Target (phage tail protein): MSTPTPETALARRWRWQLNMGTTEAPEWTTVMGVTDFKPPMPDPNIEDSSDYESEGWNGNTKTAQSWELTTTLNRKVNDQVKVYHPTHEKLRLAAFEWGSGSKVHSRWFDREGYPEAYEGTGIVKWEESGGEHTALGQVEITITGDGKITPITNPIA

Starting minibinder (66 residues): SDFDFEAFANLDFDALPDGGSTAEILAGWAELVRVSQSEDAADIFSDLWNRYSNDQLIRGYIKLRQ

In the starting model, binder helix 2 lay against target V81, V83, H85 and P86 and reached across to T29 and M32. Helix 3 covered target T30, M32 and G33, while acidic binder residues in and just before it paired with target R15 and R111. Helix 4 met the target loop from K76 to N78. All structures and binding effects here were computed, and confirming them would take experiments.

With N54I applied to the binder, predicted binding was about the same. N54, in helix 4, had rested against target K76 and V77. The isoleucine kept only K76, while helix 2 picked up contacts with target Q80, Y84 and H85. The starting design remained the baseline, meaning the best design so far, on which each step was built.

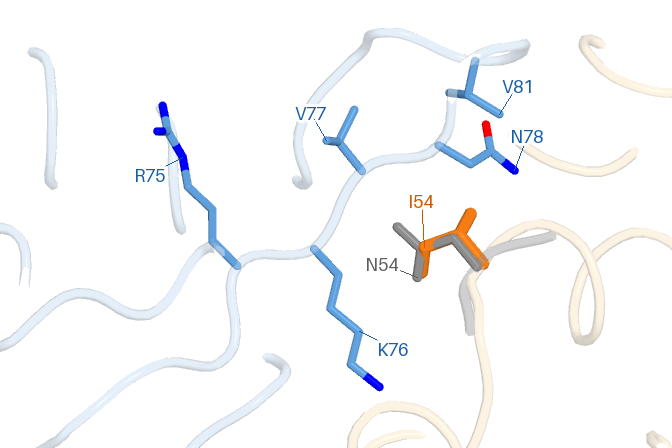
N54I beside target K76 and V77, with the old side chain in gray, the new one in orange and target residues in blue. Each close-up shows one of several predicted models, with close polar atoms joined by dashes; the text follows the consensus of the predictions, so the two can differ.

The D47E variant, modelled with the target, was seemingly no different as a binder. D47 in helix 3 had formed a salt bridge with target R111, whereas the longer glutamate found no lasting partner. That bridge was apparently dispensable, perhaps because binder D43 also paired with R111. The baseline kept D47.

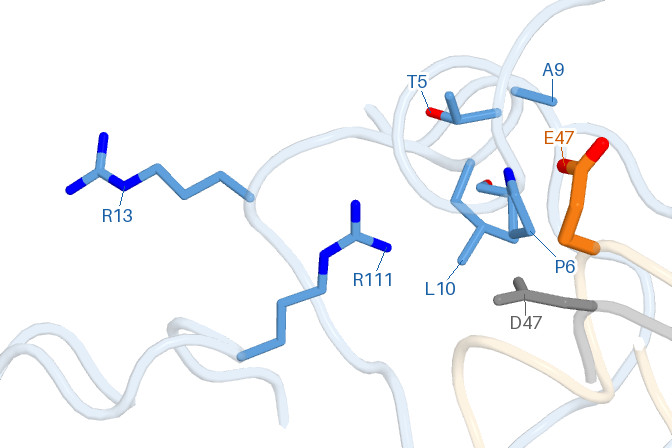
D47E near target R13 and R111.

The model estimated that I25M boosted binding greatly. I25 in helix 2 had only grazed target N78, Q80 and V81, but methionine settled against V81. Its longer, unbranched side chain probably reached that hydrophobic surface more easily. Binder N54 lost its packing against target K76, while the backbones of N54 and D55 gained hydrogen bonds to target D79. This variant became the baseline.

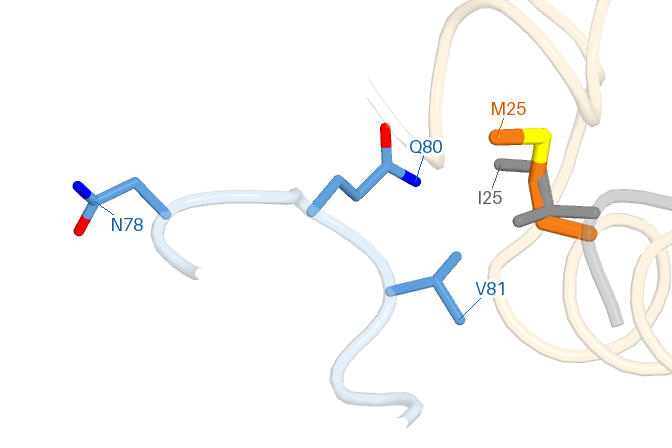
I25M with target N78, Q80 and V81.

W49Q sharply reduced predicted target engagement relative to the baseline. W49 in helix 3 had nestled among target M32, G33, K76, H85 and H88 and hydrogen bonded to the backbone of target N74. With glutamine the binder could not be placed reliably, which suggested that a smaller, polar side chain could not replace the broad ring. W49 stayed.

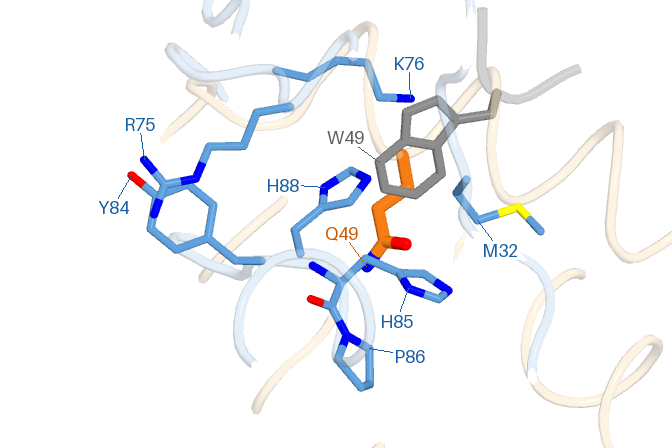
W49Q overlaid on the baseline's pose, among target M32, K76, H85 and H88.

With A42V applied, predicted binding was enhanced. A42 in helix 3 had touched target R15 and T30, and valine touched only T30. Its extra methyl groups may have fitted that surface more snugly, but the contacts alone did not explain the gain. The baseline now carried I25M+A42V.

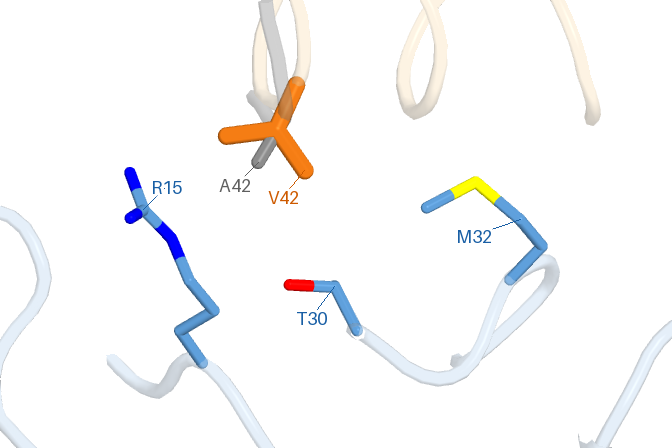
A42V facing target R15, T30 and M32.

The modelled G20Y variant seemed to bind about as well as the baseline. The loop glycine had made no persistent target contact, while the tyrosine hydrogen bonded to target Q80 through its backbone. Binder R59 also bonded to Q80, but the new ring found nothing on the target to lie against. The mutation was not kept.

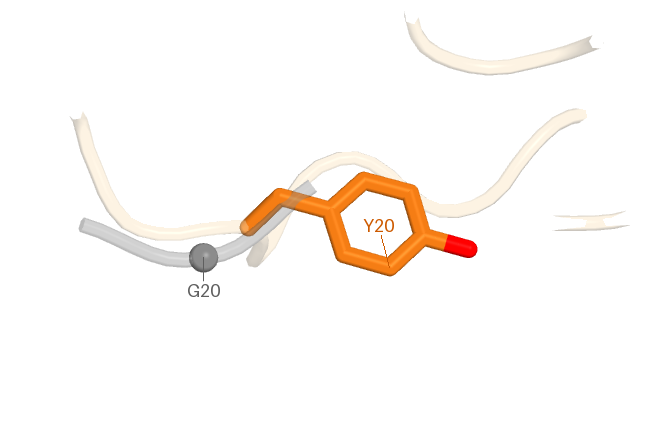
G20Y, with no target residue near enough to draw.

By the model's estimate, N54L did not appreciably change binding. In this baseline N54 hydrogen bonded to target K76 and D79. Leucine instead lay against target K76, V77 and N78, and binder S53 and D55 lost their bonds to D79. New packing may have offset the lost polar contacts, and the baseline stood.

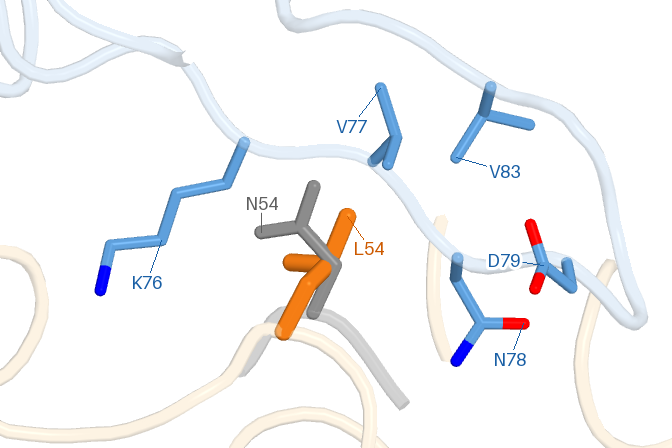
N54L along target K76, V77, N78 and D79.

E39Y lowered computed engagement of the target. E39, in the loop before helix 3, had formed a salt bridge with target R15, which tyrosine traded for contact with target I156. The charge pair was presumably worth more than that packing, and E39 was retained.

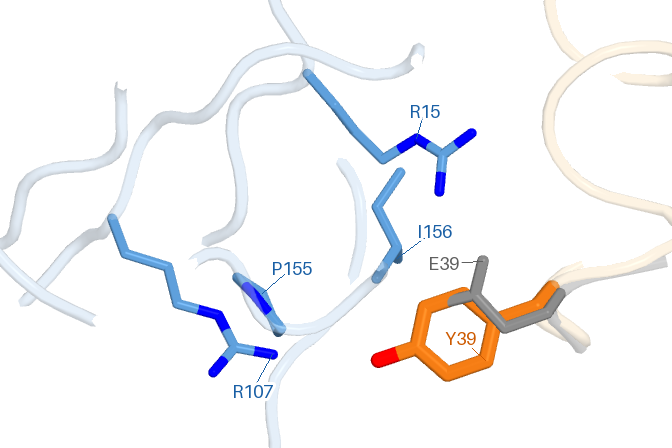
E39Y with target R15 and I156.

With W49Y applied, binding was predicted to be maintained. Tyrosine preserved the packing against target M32, G33, K76 and H88, giving up H85 and the hydrogen bond to target N74. A smaller aromatic ring could apparently do most of the job, though the baseline kept tryptophan.

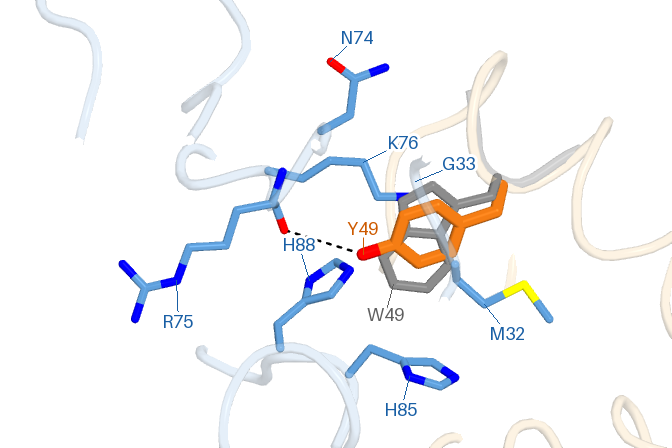
W49Y among target M32, G33, N74, K76, H85 and H88.

The V33H variant was seemingly a weaker binder in the model. V33 in helix 2 had sat against target P86, and histidine touched both H85 and P86. The added contact did not help, possibly because a polar ring suited this spot less than a compact hydrophobic group. V33 stayed.

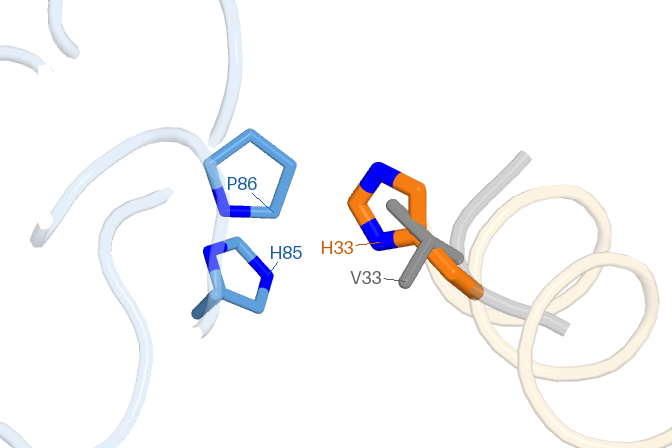
V33H opposite target H85 and P86.

The model estimated that V42I diminished binding. Isoleucine kept valine's contact with target T30 and added M32, so lost packing was not an evident cause. With alanine also behind valine, my inference was a narrow size preference at this position. V42 remained in the baseline.

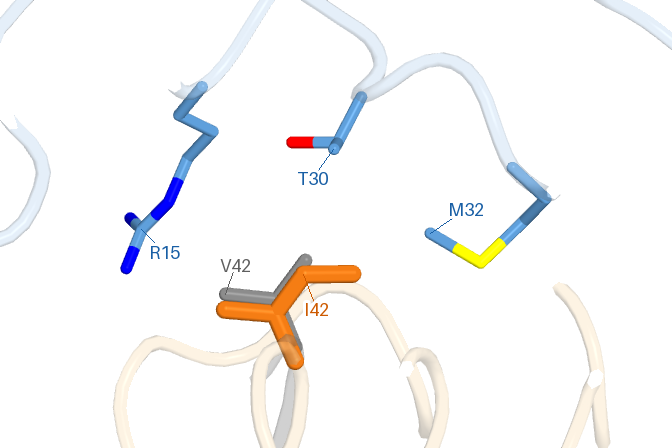
V42I facing target T30 and M32.

I58V reduced predicted engagement relative to the baseline and was dropped. Neither residue at this helix 4 position held a steady target contact, but binder S53 and D55 lost hydrogen bonds to target D79, and D55 another to target V81. The shorter side chain may have altered how the start of the helix sat.

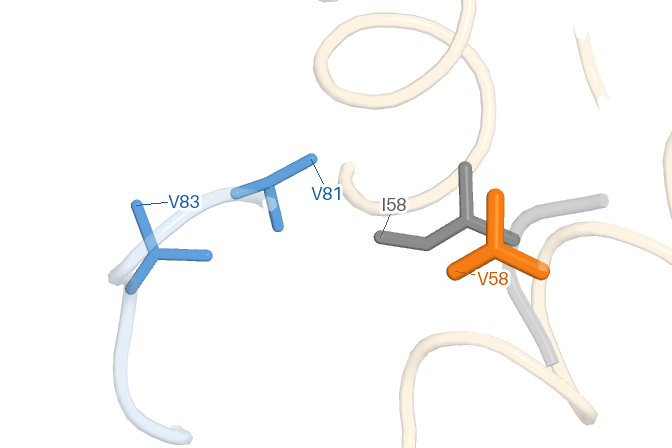
I58V near target V81 and V83.

With W49Q applied again, now on the I25M+A42V baseline, predicted binding fell steeply. This time there was a pose to inspect, and of the tryptophan's target partners glutamine retained only M32. Binder N54 also lost its hydrogen bond to target K76. Valine at binder position 42 evidently could not make up for the missing ring, and the baseline was unchanged.

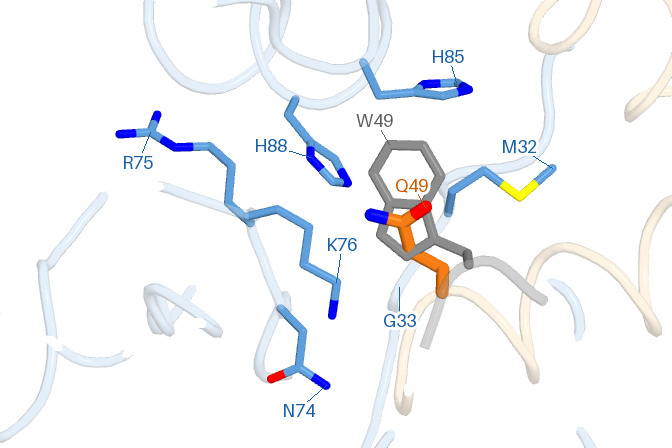
W49Q with target M32, G33, K76 and H88.

The L11F variant, modelled in complex, appeared to be a much weaker binder and was discarded. This binder loop position had no stable target contact before or after, yet binder S53, N54 and D55 all lost hydrogen bonds to target D79. The bulkier ring may have disturbed the binder's own packing, though the contacts did not show how.

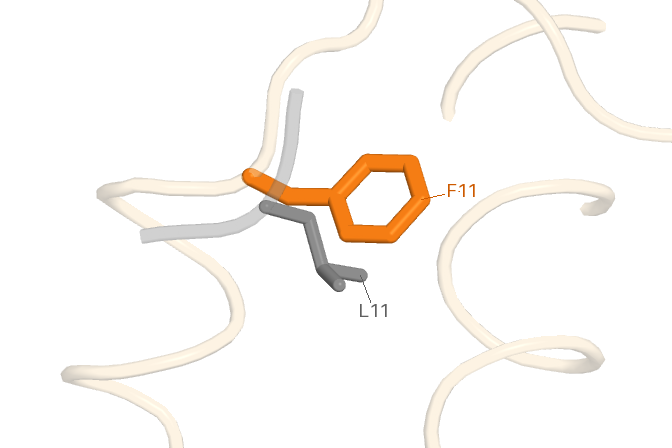
L11F, with no target residue within drawing distance.

The model put W49L far below the baseline for binding. Leucine only brushed target M32, G33 and K76, the binder shifted on the target, and binder N54 lost hydrogen bonds to target K76 and D79. Given that tyrosine was tolerated, the site seemed to need a broad, flat ring more than hydrophobicity alone. The mutation was set aside.

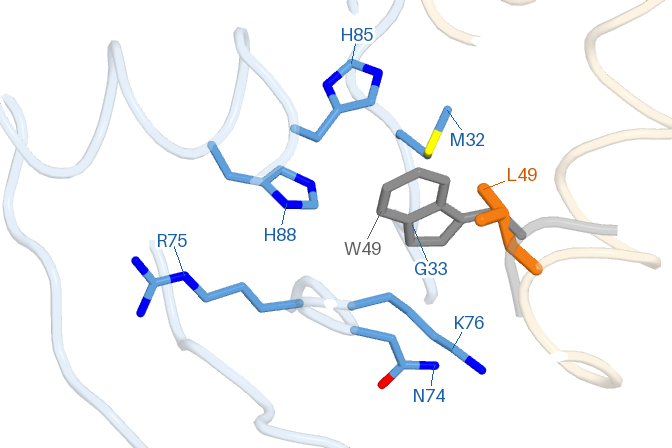
W49L beside target M32, G33 and K76.

W49E greatly reduced computed target engagement and was not carried forward. No trustworthy pose emerged, so there were no new contacts to read. Glutamate removed the ring that had spanned target M32, G33 and H88, and burying its charge there would probably have added a further cost.

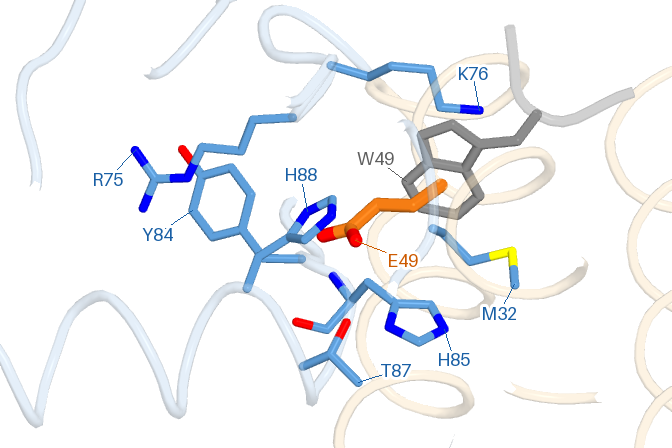
W49E superimposed on the baseline's pose, near target M32, K76, H85 and H88.

With Y52V applied, expected binding was much reduced. Y52, in the loop between helices 3 and 4, had hydrogen bonded through its backbone to target K76, and valine did too. The losses lay elsewhere: binder M25 left target V81, and binder S53 and N54 lost bonds to target D79 and K76, respectively. The tyrosine, which was kept, may have helped hold the binder in shape.

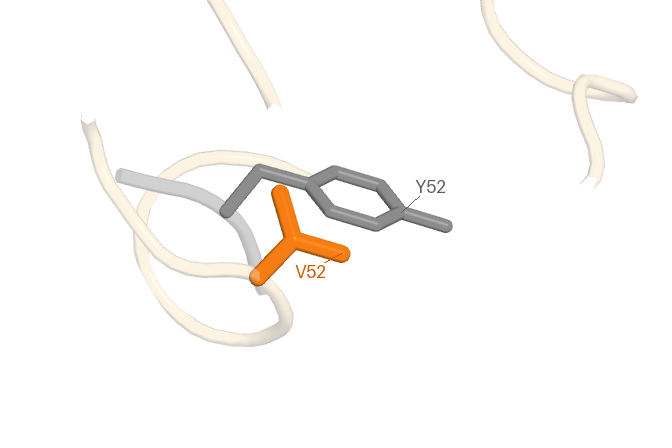
Y52V, with no target residue close enough to appear.

The modelled N54Q variant looked like a weaker binder. Glutamine, one methylene longer, exchanged the bonds to target K76 and D79 for one to the backbone of target V83, and binder S53 and D55 lost bonds to D79. Leucine had shed those bonds without a predicted penalty, perhaps because it packed along the target loop as glutamine did not. N54 stayed.

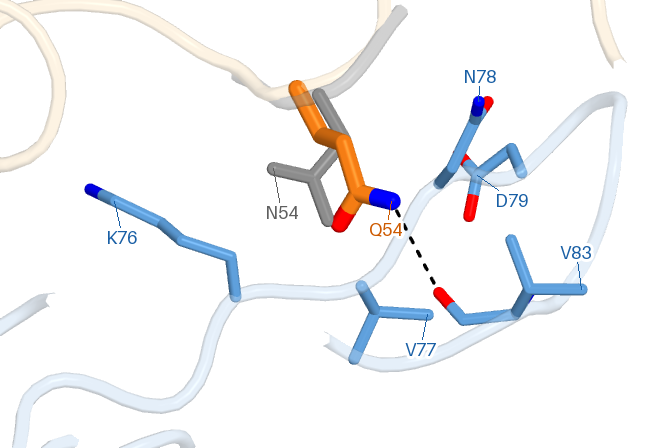
N54Q with target K76, D79 and V83.

The model estimated that S53N diminished binding. The loop serine had hydrogen bonded to target D79, whereas asparagine merely skimmed target K76. Binder D55 also lost its backbone bond to D79, and binder M25 its contact with target V81. The small hydroxyl probably suited this turn better, and the baseline kept it.

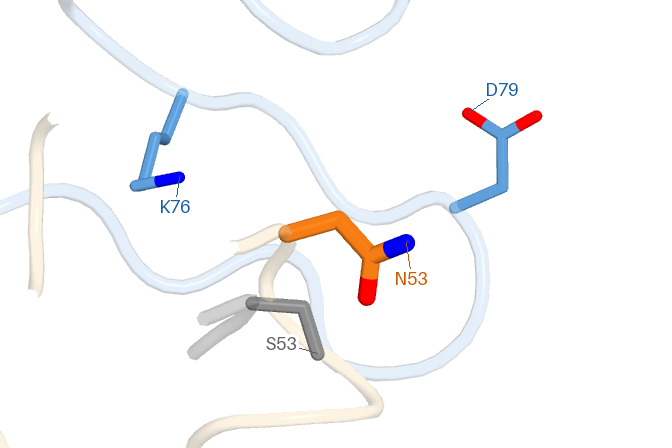
S53N near target K76 and D79.

The best design overall was I25M+A42V, which had a confidently modelled interface and was predicted to bind far better than the start.

Final sequence: SDFDFEAFANLDFDALPDGGSTAEMLAGWAELVRVSQSEDAVDIFSDLWNRYSNDQLIRGYIKLRQ

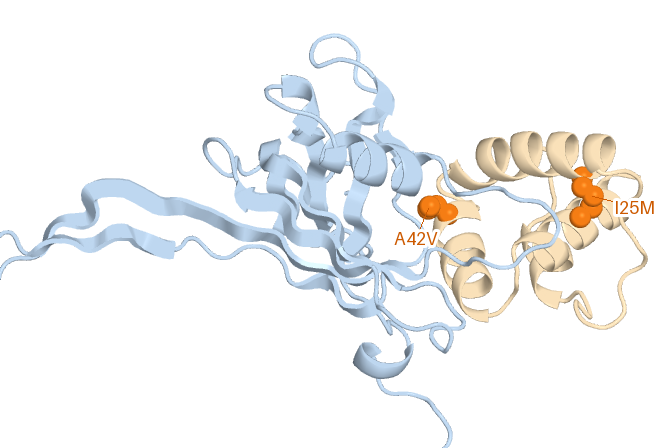
The final complex, with the target in pale blue, the binder in pale orange and the I25M and A42V side chains as orange spheres.

For this target, the predictions favored an aromatic ring at binder position 49, tryptophan or tyrosine, against target M32, G33, K76 and H88. Around it they favored well-sized hydrophobic side chains: methionine at 25 on target V81, valine at 42 on target T30 and valine at 33 on target P86. The preferred polar contacts were an acid at 39 for target R15 and serine at 53 for target D79. Position 54 accepted either asparagine's hydrogen bonds or hydrophobic packing, and the salt bridge from 47 appeared optional.

The predictions argued against glutamine, glutamate or leucine at binder position 49, and against the larger replacements H33, Y39, I42, N53 and Q54. They also favored leaving binder L11, Y52 and I58 alone, since those side chains seemed to support the interface indirectly.